Researcher: The nanobody covers a patch of exposed strands and neighbouring loops on a type II toxin-antitoxin system PemK/MazF family toxin from Verrucomicrobiota.

The target sequence is MRLVAYSSIAGAELPNLVGLQDEKLGALPTVLVCPLKGGIALTSLRVEVQWAGKSLIGCPELAQPIRRTALQAKGWLEEEPSRKIMERFQLLLAR

The starting nanobody is EVQLVESGGGLVQTGDSLRLSCAASGSDVSDDTTAWFRQAPGKQRELVARVYSSGSTDYADFAKVRFTISRDTAKQTVYLQMSSLRPEDTAVYYCAVLHGSREYWGQGTQVTVSS

Computed backbone of the complex, before any changes:
Amino acid sequence: MRLVAYSSIAGAELPNLVGLQDEKLGALPTVLVCPLKGGIALTSLRVEVQWAGKSLIGCPELAQPIRRTALQAKGWLEEEPSRKIMERFQLLLAR
Amino acid sequence: EVQLVESGGGLVQTGDSLRLSCAASGSDVSDDTTAWFRQAPGKQRELVARVYSSGSTDYADFAKVRFTISRDTAKQTVYLQMSSLRPEDTAVYYCAVLHGSREYWGQGTQVTVSS
Repeated sequence: MRLVAYSSIAGAELPNLVGLQDEKLGALPTVLVCPLKGGIALTSLRVEVQWAGKSLIGCPELAQPIRRTALQAKGWLEEEPSRKIMERFQLLLAR
Repeated sequence: EVQLVESGGGLVQTGDSLRLSCAASGSDVSDDTTAWFRQAPGKQRELVARVYSSGSTDYADFAKVRFTISRDTAKQTVYLQMSSLRPEDTAVYYCAVLHGSREYWGQGTQVTVSS
């Protein structure tokens, strides 16, 4: 399964967020997302993602909801980084 | 609301060519990212090809030489031209669009390649 990359910045070429939510929940007014940022430290919970030849870091530990109207979908992540991001996010929910 | 209708599937022989079409309504294909995915029985859905809003494309390794994704903005249609078809290309082929903050999927079209 591939996660969707989003931009919350109008006109931005690169995404800055990754959706963590099953798209079967597409009727919900919010999407659970986490940051996708360049130039930050990689940690055991964070995942490196290549996007259009650039290295970005997914931060599942910083997940938060955002309104769908604030997002523009930019594309799908590759399967491997998508799987890793979801695995790391699920570690946060182990209780 | 975005609606997607795939067409062009069918039964063909090894080595044949086939063009799949995805008619989109409720969106502008020039503003959206569109992709073709496929799913063989008992397997996970896999990416075949995609075209970004910029017009840039990329392909799965198995598709790079034999398949071409293209779009016709006047007809609001995205195509998958498949050449040199093989039995392992047998699958249901799905069109998918990223529009706004959502993804939309068509119902799929069956492609069957006999030896």

What does that surface offer?

Modeller: A strand carrying target Ala73, Lys74, Gly75 and Trp76, with Val4 and Tyr6 nearby and charged Arg2, Glu23, Arg68 and Glu78 around them. Every structure and binding effect here is computed, not measured. Numbering runs sequentially along each chain, without an antibody scheme, and all changes are in the nanobody.

Researcher: Take T33N with A96D. Thr33 in CDR1 hydrogen-bonds to the target's Lys74 backbone, and both it and Ala96 in CDR3 touch target Trp76.

Modeller: Predicted binding is greatly reduced, and the mutant has no reliable placement. Polar groups, especially a charged aspartate, probably suit the tryptophan ring poorly.

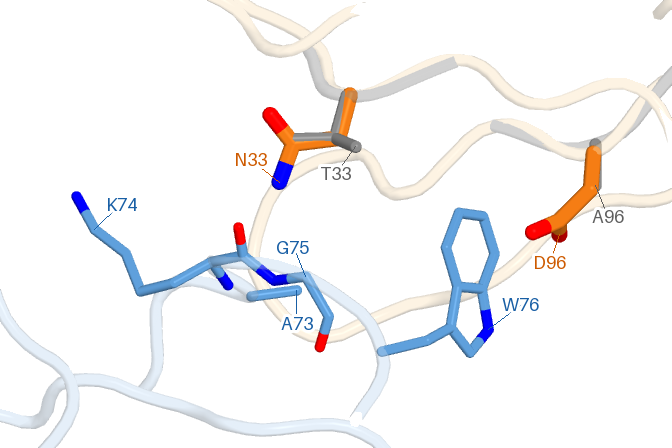
T33N and A96D overlaid on the earlier pose near target Lys74 and Trp76, with old side chains gray, new ones orange and target residues blue. Here and below, any dashes link polar atoms that lie close in one sampled model; only those that persist from model to model count as bonds in the text.

Researcher: What about L98V and G100R in CDR3? Leu98 rests against target Val4, Ala73, Gly75 and Trp76, while Gly100 forms a backbone-to-backbone hydrogen bond with Ala73.

Modeller: They reduce predicted binding sharply, leaving the docking uncertain. Valine may not reach as far as leucine, and arginine may crowd the backbone pairing.

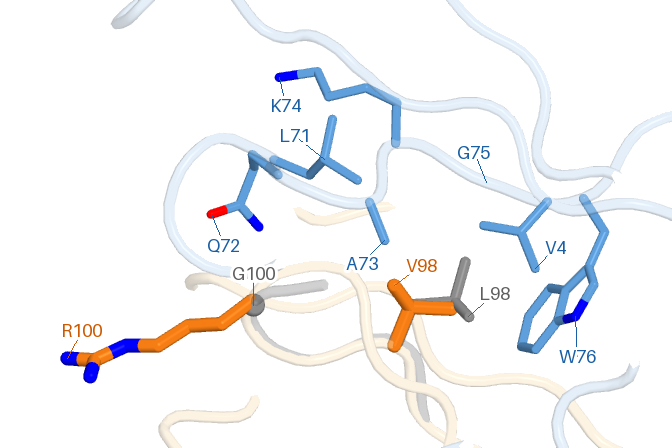
L98V and G100R overlaid on the earlier pose near target Val4, Ala73 and Trp76.

Researcher: And G100D with S101N? Beside Gly100's bond to target Ala73, Ser101 hydrogen-bonds with target Tyr6 and Arg68 and touches Leu71.

Modeller: Predicted binding falls steeply, and no dependable complex emerges. This stretch of CDR3 may lie too close to the target for larger residues.

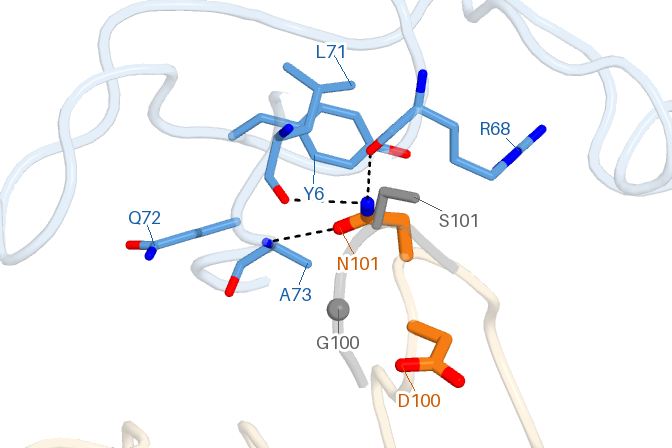
G100D and S101N near target Tyr6, Arg68 and Ala73.

Researcher: Suppose T33N comes with R50F. Thr33 meets target Lys74 and Trp76. Arg50 in CDR2 bonds to the target's Trp76 backbone and forms a salt bridge with Glu78, though it sits near positive Arg2.

Modeller: The result is a large reduction in predicted binding, with no trustworthy pose. Phenylalanine can make neither of arginine's polar links, but Asn33 may also be responsible.

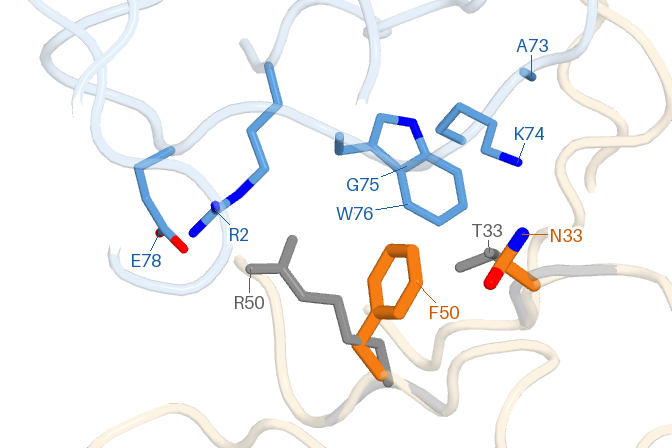
T33N and R50F overlaid on the earlier pose near target Arg2, Trp76 and Glu78.

Researcher: How do G100N and R102K fare? Gly100 pairs with target Ala73, and Arg102 in CDR3 bonds to the target's Gly26 backbone, close to like-charged Arg68.

Modeller: Predicted binding is much reduced, and the placement is unresolved. Lysine keeps the charge but has less hydrogen-bonding reach, and losing glycine may strain the loop.

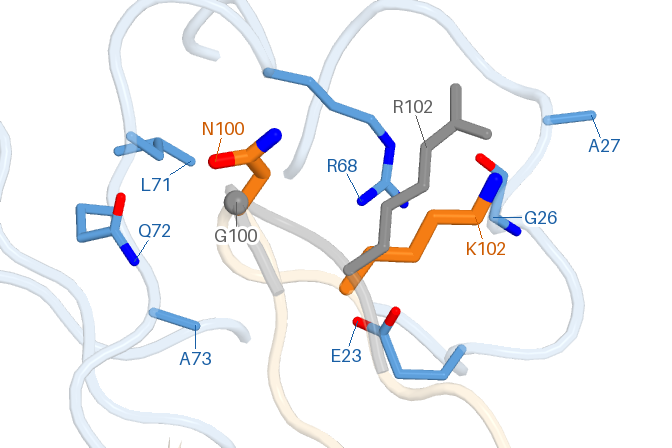
G100N and R102K overlaid on the earlier pose near target Gly26, Arg68 and Ala73.

Researcher: Consider D31N and T33V in CDR1. Asp31 has no lasting target contact, and Thr33 has its links to target Lys74 and Trp76.

Modeller: Predicted binding is improved, and this becomes the working design. Val33 gives up the hydrogen bond but stays against Trp76, while Asn31 remains clear of the target. Swapping a hydroxyl for a methyl plausibly suits the ring, though removing Asp31's charge could contribute.

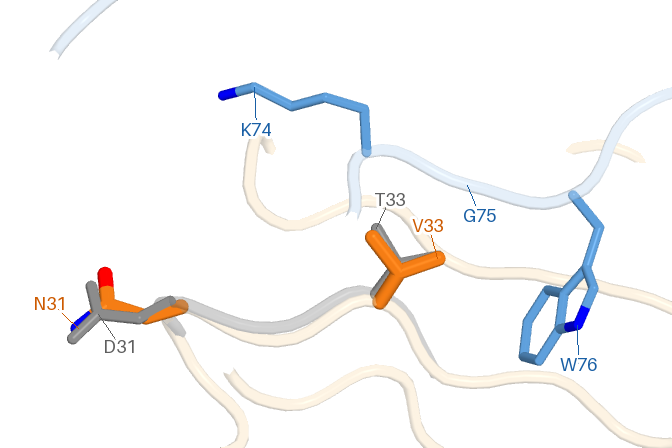
T33V and D31N with target Lys74, Gly75 and Trp76.

Researcher: What if N31D restores the aspartate, alongside T34V? Asn31 makes no steady contact, and neighbouring CDR1 residue Thr34 only grazes target Trp76.

Modeller: That reduces predicted binding. Neither new residue engages the target, and nanobody Glu103 stops resting against Trp76. The effect looks indirect and could come from either change.

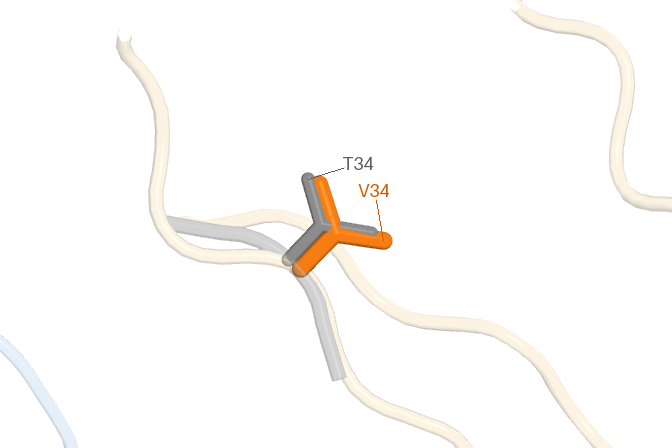
T34V, with no target residue close enough to draw.

Researcher: Then G100K with S101D? Gly100 bonds to target Ala73, and Ser101 meets Tyr6, Arg68 and Leu71.

Modeller: Against the working design, predicted binding drops heavily, with no credible docking. Aspartate might seem a match for target Arg68, but a close fit probably matters more here than charge.

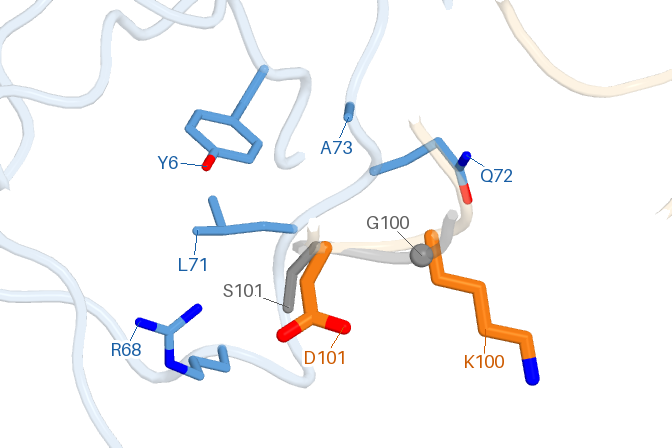
G100K and S101D near target Tyr6, Arg68 and Ala73.

Researcher: What of R50L and S101T? Arg50 holds target Trp76 and Glu78, and Ser101 bonds with Tyr6 and Arg68.

Modeller: Predicted binding is reduced. Thr101 keeps serine's contacts, whereas Leu50 loses touch with the target. Nanobody Arg102 also leaves target Arg68, and Glu103 no longer lies against Trp76. Losing Arg50's polar links is the likelier cause.

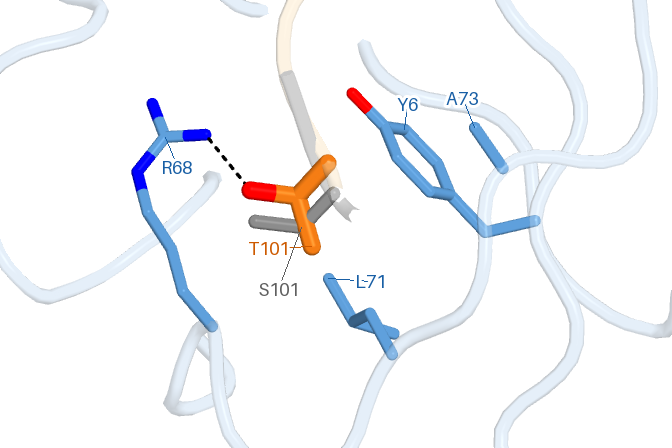
S101T with target Tyr6, Arg68 and Leu71.

Researcher: How about S30G in CDR1 and S56R in CDR2? Neither serine contacts the target consistently.

Modeller: The pair improves predicted binding and is carried into the working design. Neither Gly30 nor Arg56 makes a steady contact, so the contacts don't explain the gain.

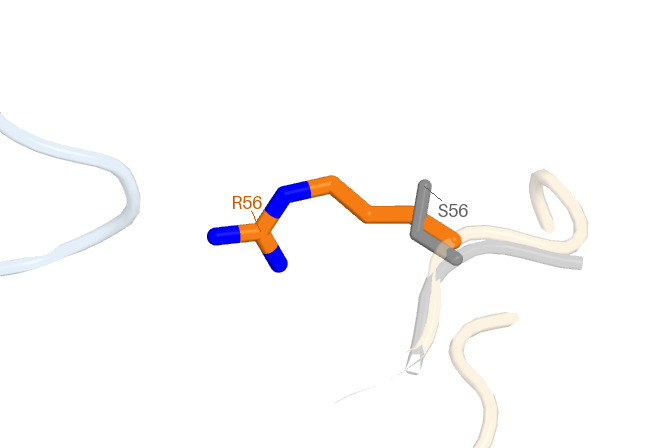
S56R, with no target residue close enough to draw.

Researcher: And V29I with T34M? In the working design, both CDR1 residues stay off the target.

Modeller: Predicted binding is strongly reduced. Ile29 stays away, Met34 just brushes target Trp76, and nanobody Trp105 gains contact with target Glu23. That hardly accounts for the loss, though extra bulk might reshape CDR1.

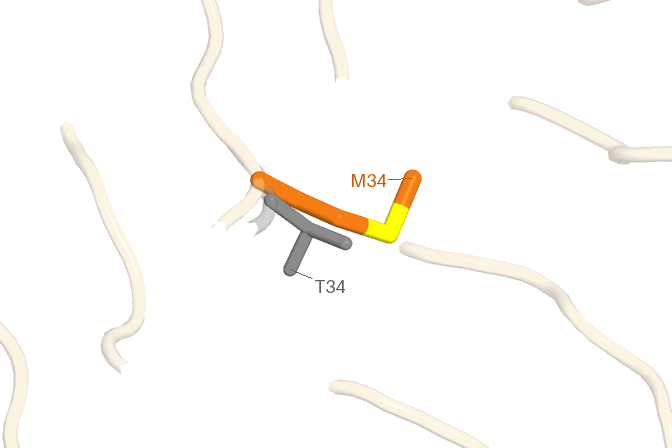
T34M, with no target residue close enough to draw.

Researcher: Take L98Y with S101L. Leu98 nestles among target Val4, Ala73, Gly75 and Trp76, and Ser101 bonds with Tyr6 and Arg68.

Modeller: A major reduction in predicted binding follows, without a settled pose. Both replacements are bulkier and may hold CDR3 off the surface.

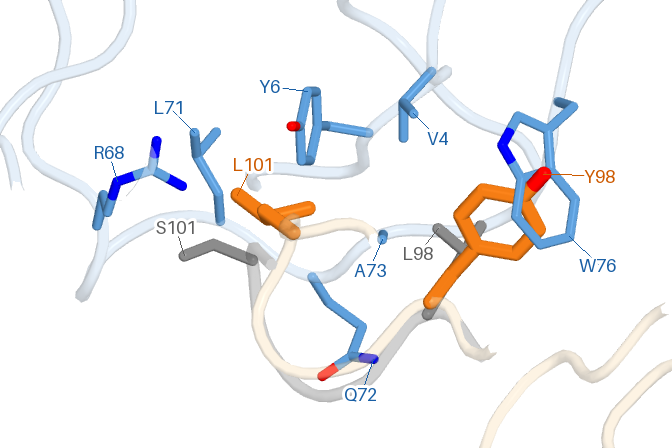
L98Y and S101L overlaid on the earlier pose near target Tyr6, Arg68 and Trp76.

Researcher: What happens with V33E and E103I? Val33 lies along target Lys74, Gly75 and Trp76. Glu103 in CDR3 touches target Glu23 and Trp76 and hydrogen-bonds to the latter.

Modeller: Predicted binding is far lower. Glu33 retains only Trp76. Ile103 touches Val4 and Glu23 but loses Trp76, and nanobody Trp105 gains a hydrogen bond to Glu23. The new contacts probably cannot offset a lost bond to the tryptophan and a charge against its ring.

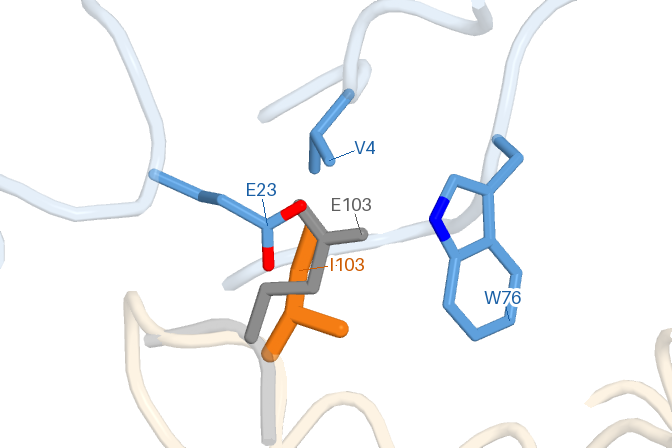
E103I with target Val4, Glu23 and Trp76.

Researcher: Now L98F with R102K? Leu98 sits between target Val4 and Trp76, while Arg102 bonds to Gly26 and leans on Arg68.

Modeller: These reduce predicted binding severely, and the complex is poorly defined. A rigid ring may not fit leucine's space, although Lys102, also part of an earlier loss, could be the cause.

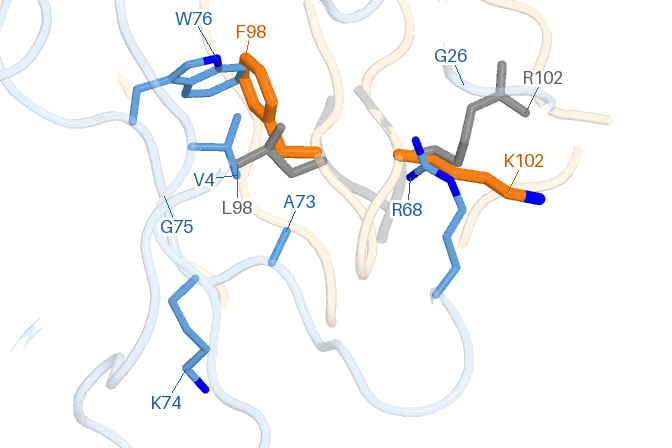
L98F and R102K overlaid on the earlier pose near target Val4, Gly26 and Trp76.

Researcher: What about A96M and V97L in CDR3? Ala96 touches target Trp76, and Val97 scarcely reaches it.

Modeller: Predicted binding is greatly reduced, with no convincing placement. Both changes are nonpolar, so size is the suspect: Ala96 may leave just enough room for the tryptophan.

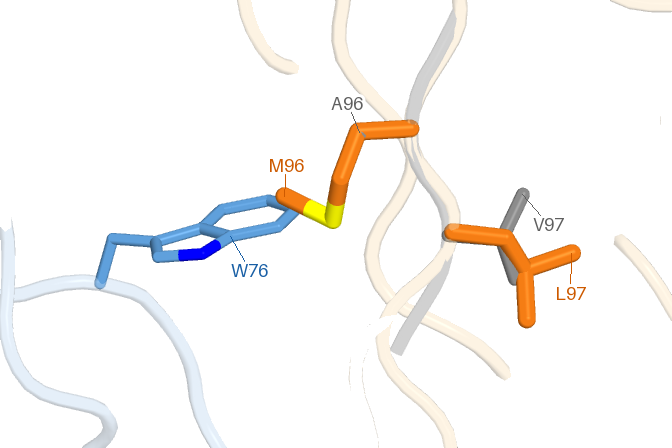
A96M and V97L overlaid on the earlier pose near target Trp76.

Researcher: And L98H with E103K? Both old residues contact target Trp76, with Glu103 also beside Glu23.

Modeller: The mutant shows sharply reduced predicted binding and uncertain docking. Lysine could complement Glu23, but it cannot accept the tryptophan's hydrogen bond, and histidine brings polarity to a nonpolar spot.

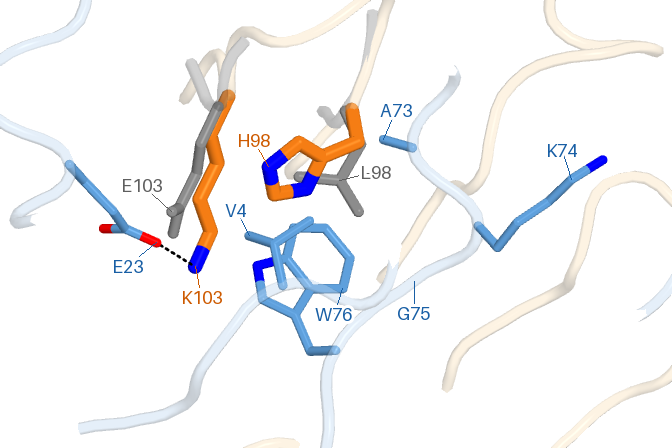
L98H and E103K near target Val4, Glu23 and Trp76.

Researcher: How do V33I and E103D compare? Val33 covers target Lys74 through Trp76, and Glu103 hydrogen-bonds to Trp76.

Modeller: Conservative as they are, they reduce predicted binding greatly and leave no reliable pose. Isoleucine may be too large, or aspartate too short to reach the ring.

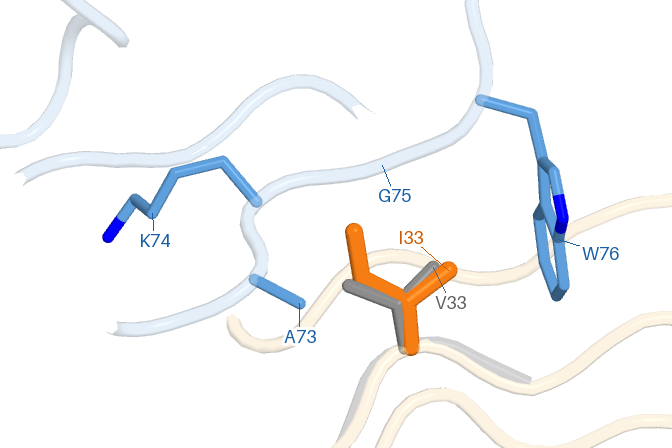
V33I overlaid on the earlier pose near target Lys74, Gly75 and Trp76.

Researcher: Which design comes out best overall?

Modeller: The one carrying S30G, D31N, T33V and S56R. Its predicted binding is greatly improved over the start, with moderate confidence in the modelled interface.

Its sequence is EVQLVESGGGLVQTGDSLRLSCAASGSDVGNDVTAWFRQAPGKQRELVARVYSSGRTDYADFAKVRFTISRDTAKQTVYLQMSSLRPEDTAVYYCAVLHGSREYWGQGTQVTVSS

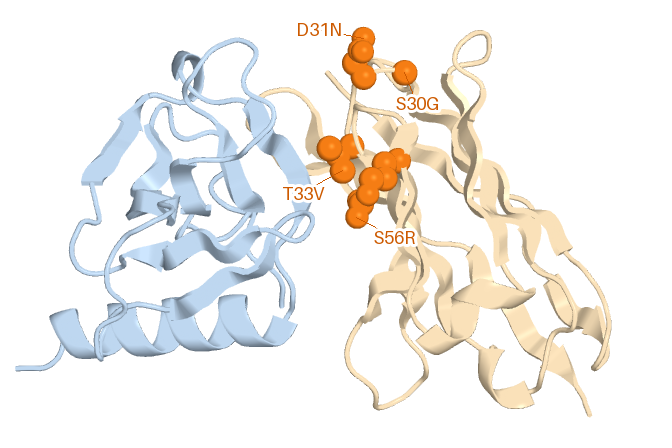
The final complex, with the target pale blue, the nanobody pale orange and side chains that differ from the start as orange spheres.

Researcher: So what does this target want from a binder?

Modeller: The predictions favor a snug, largely nonpolar surround for target Trp76, built from nanobody Val33, Ala35, Phe37, Ala96 and Leu98. At its edges, they favor positive Arg50 bridging to target Glu78 and full-length Glu103 hydrogen-bonding to the ring. Along CDR3, they favor Gly100 pairing with target Ala73, a small hydroxyl residue at 101 beside Tyr6 and Arg68, and Arg102 reaching Gly26. Changes came in pairs, so each preference is an inference, and the gain from Gly30 and Arg56 remains unexplained. The predictions argue against charge or added bulk at binder positions 33 and 96, a shorter or aromatic residue at 98, and any side chain at 100.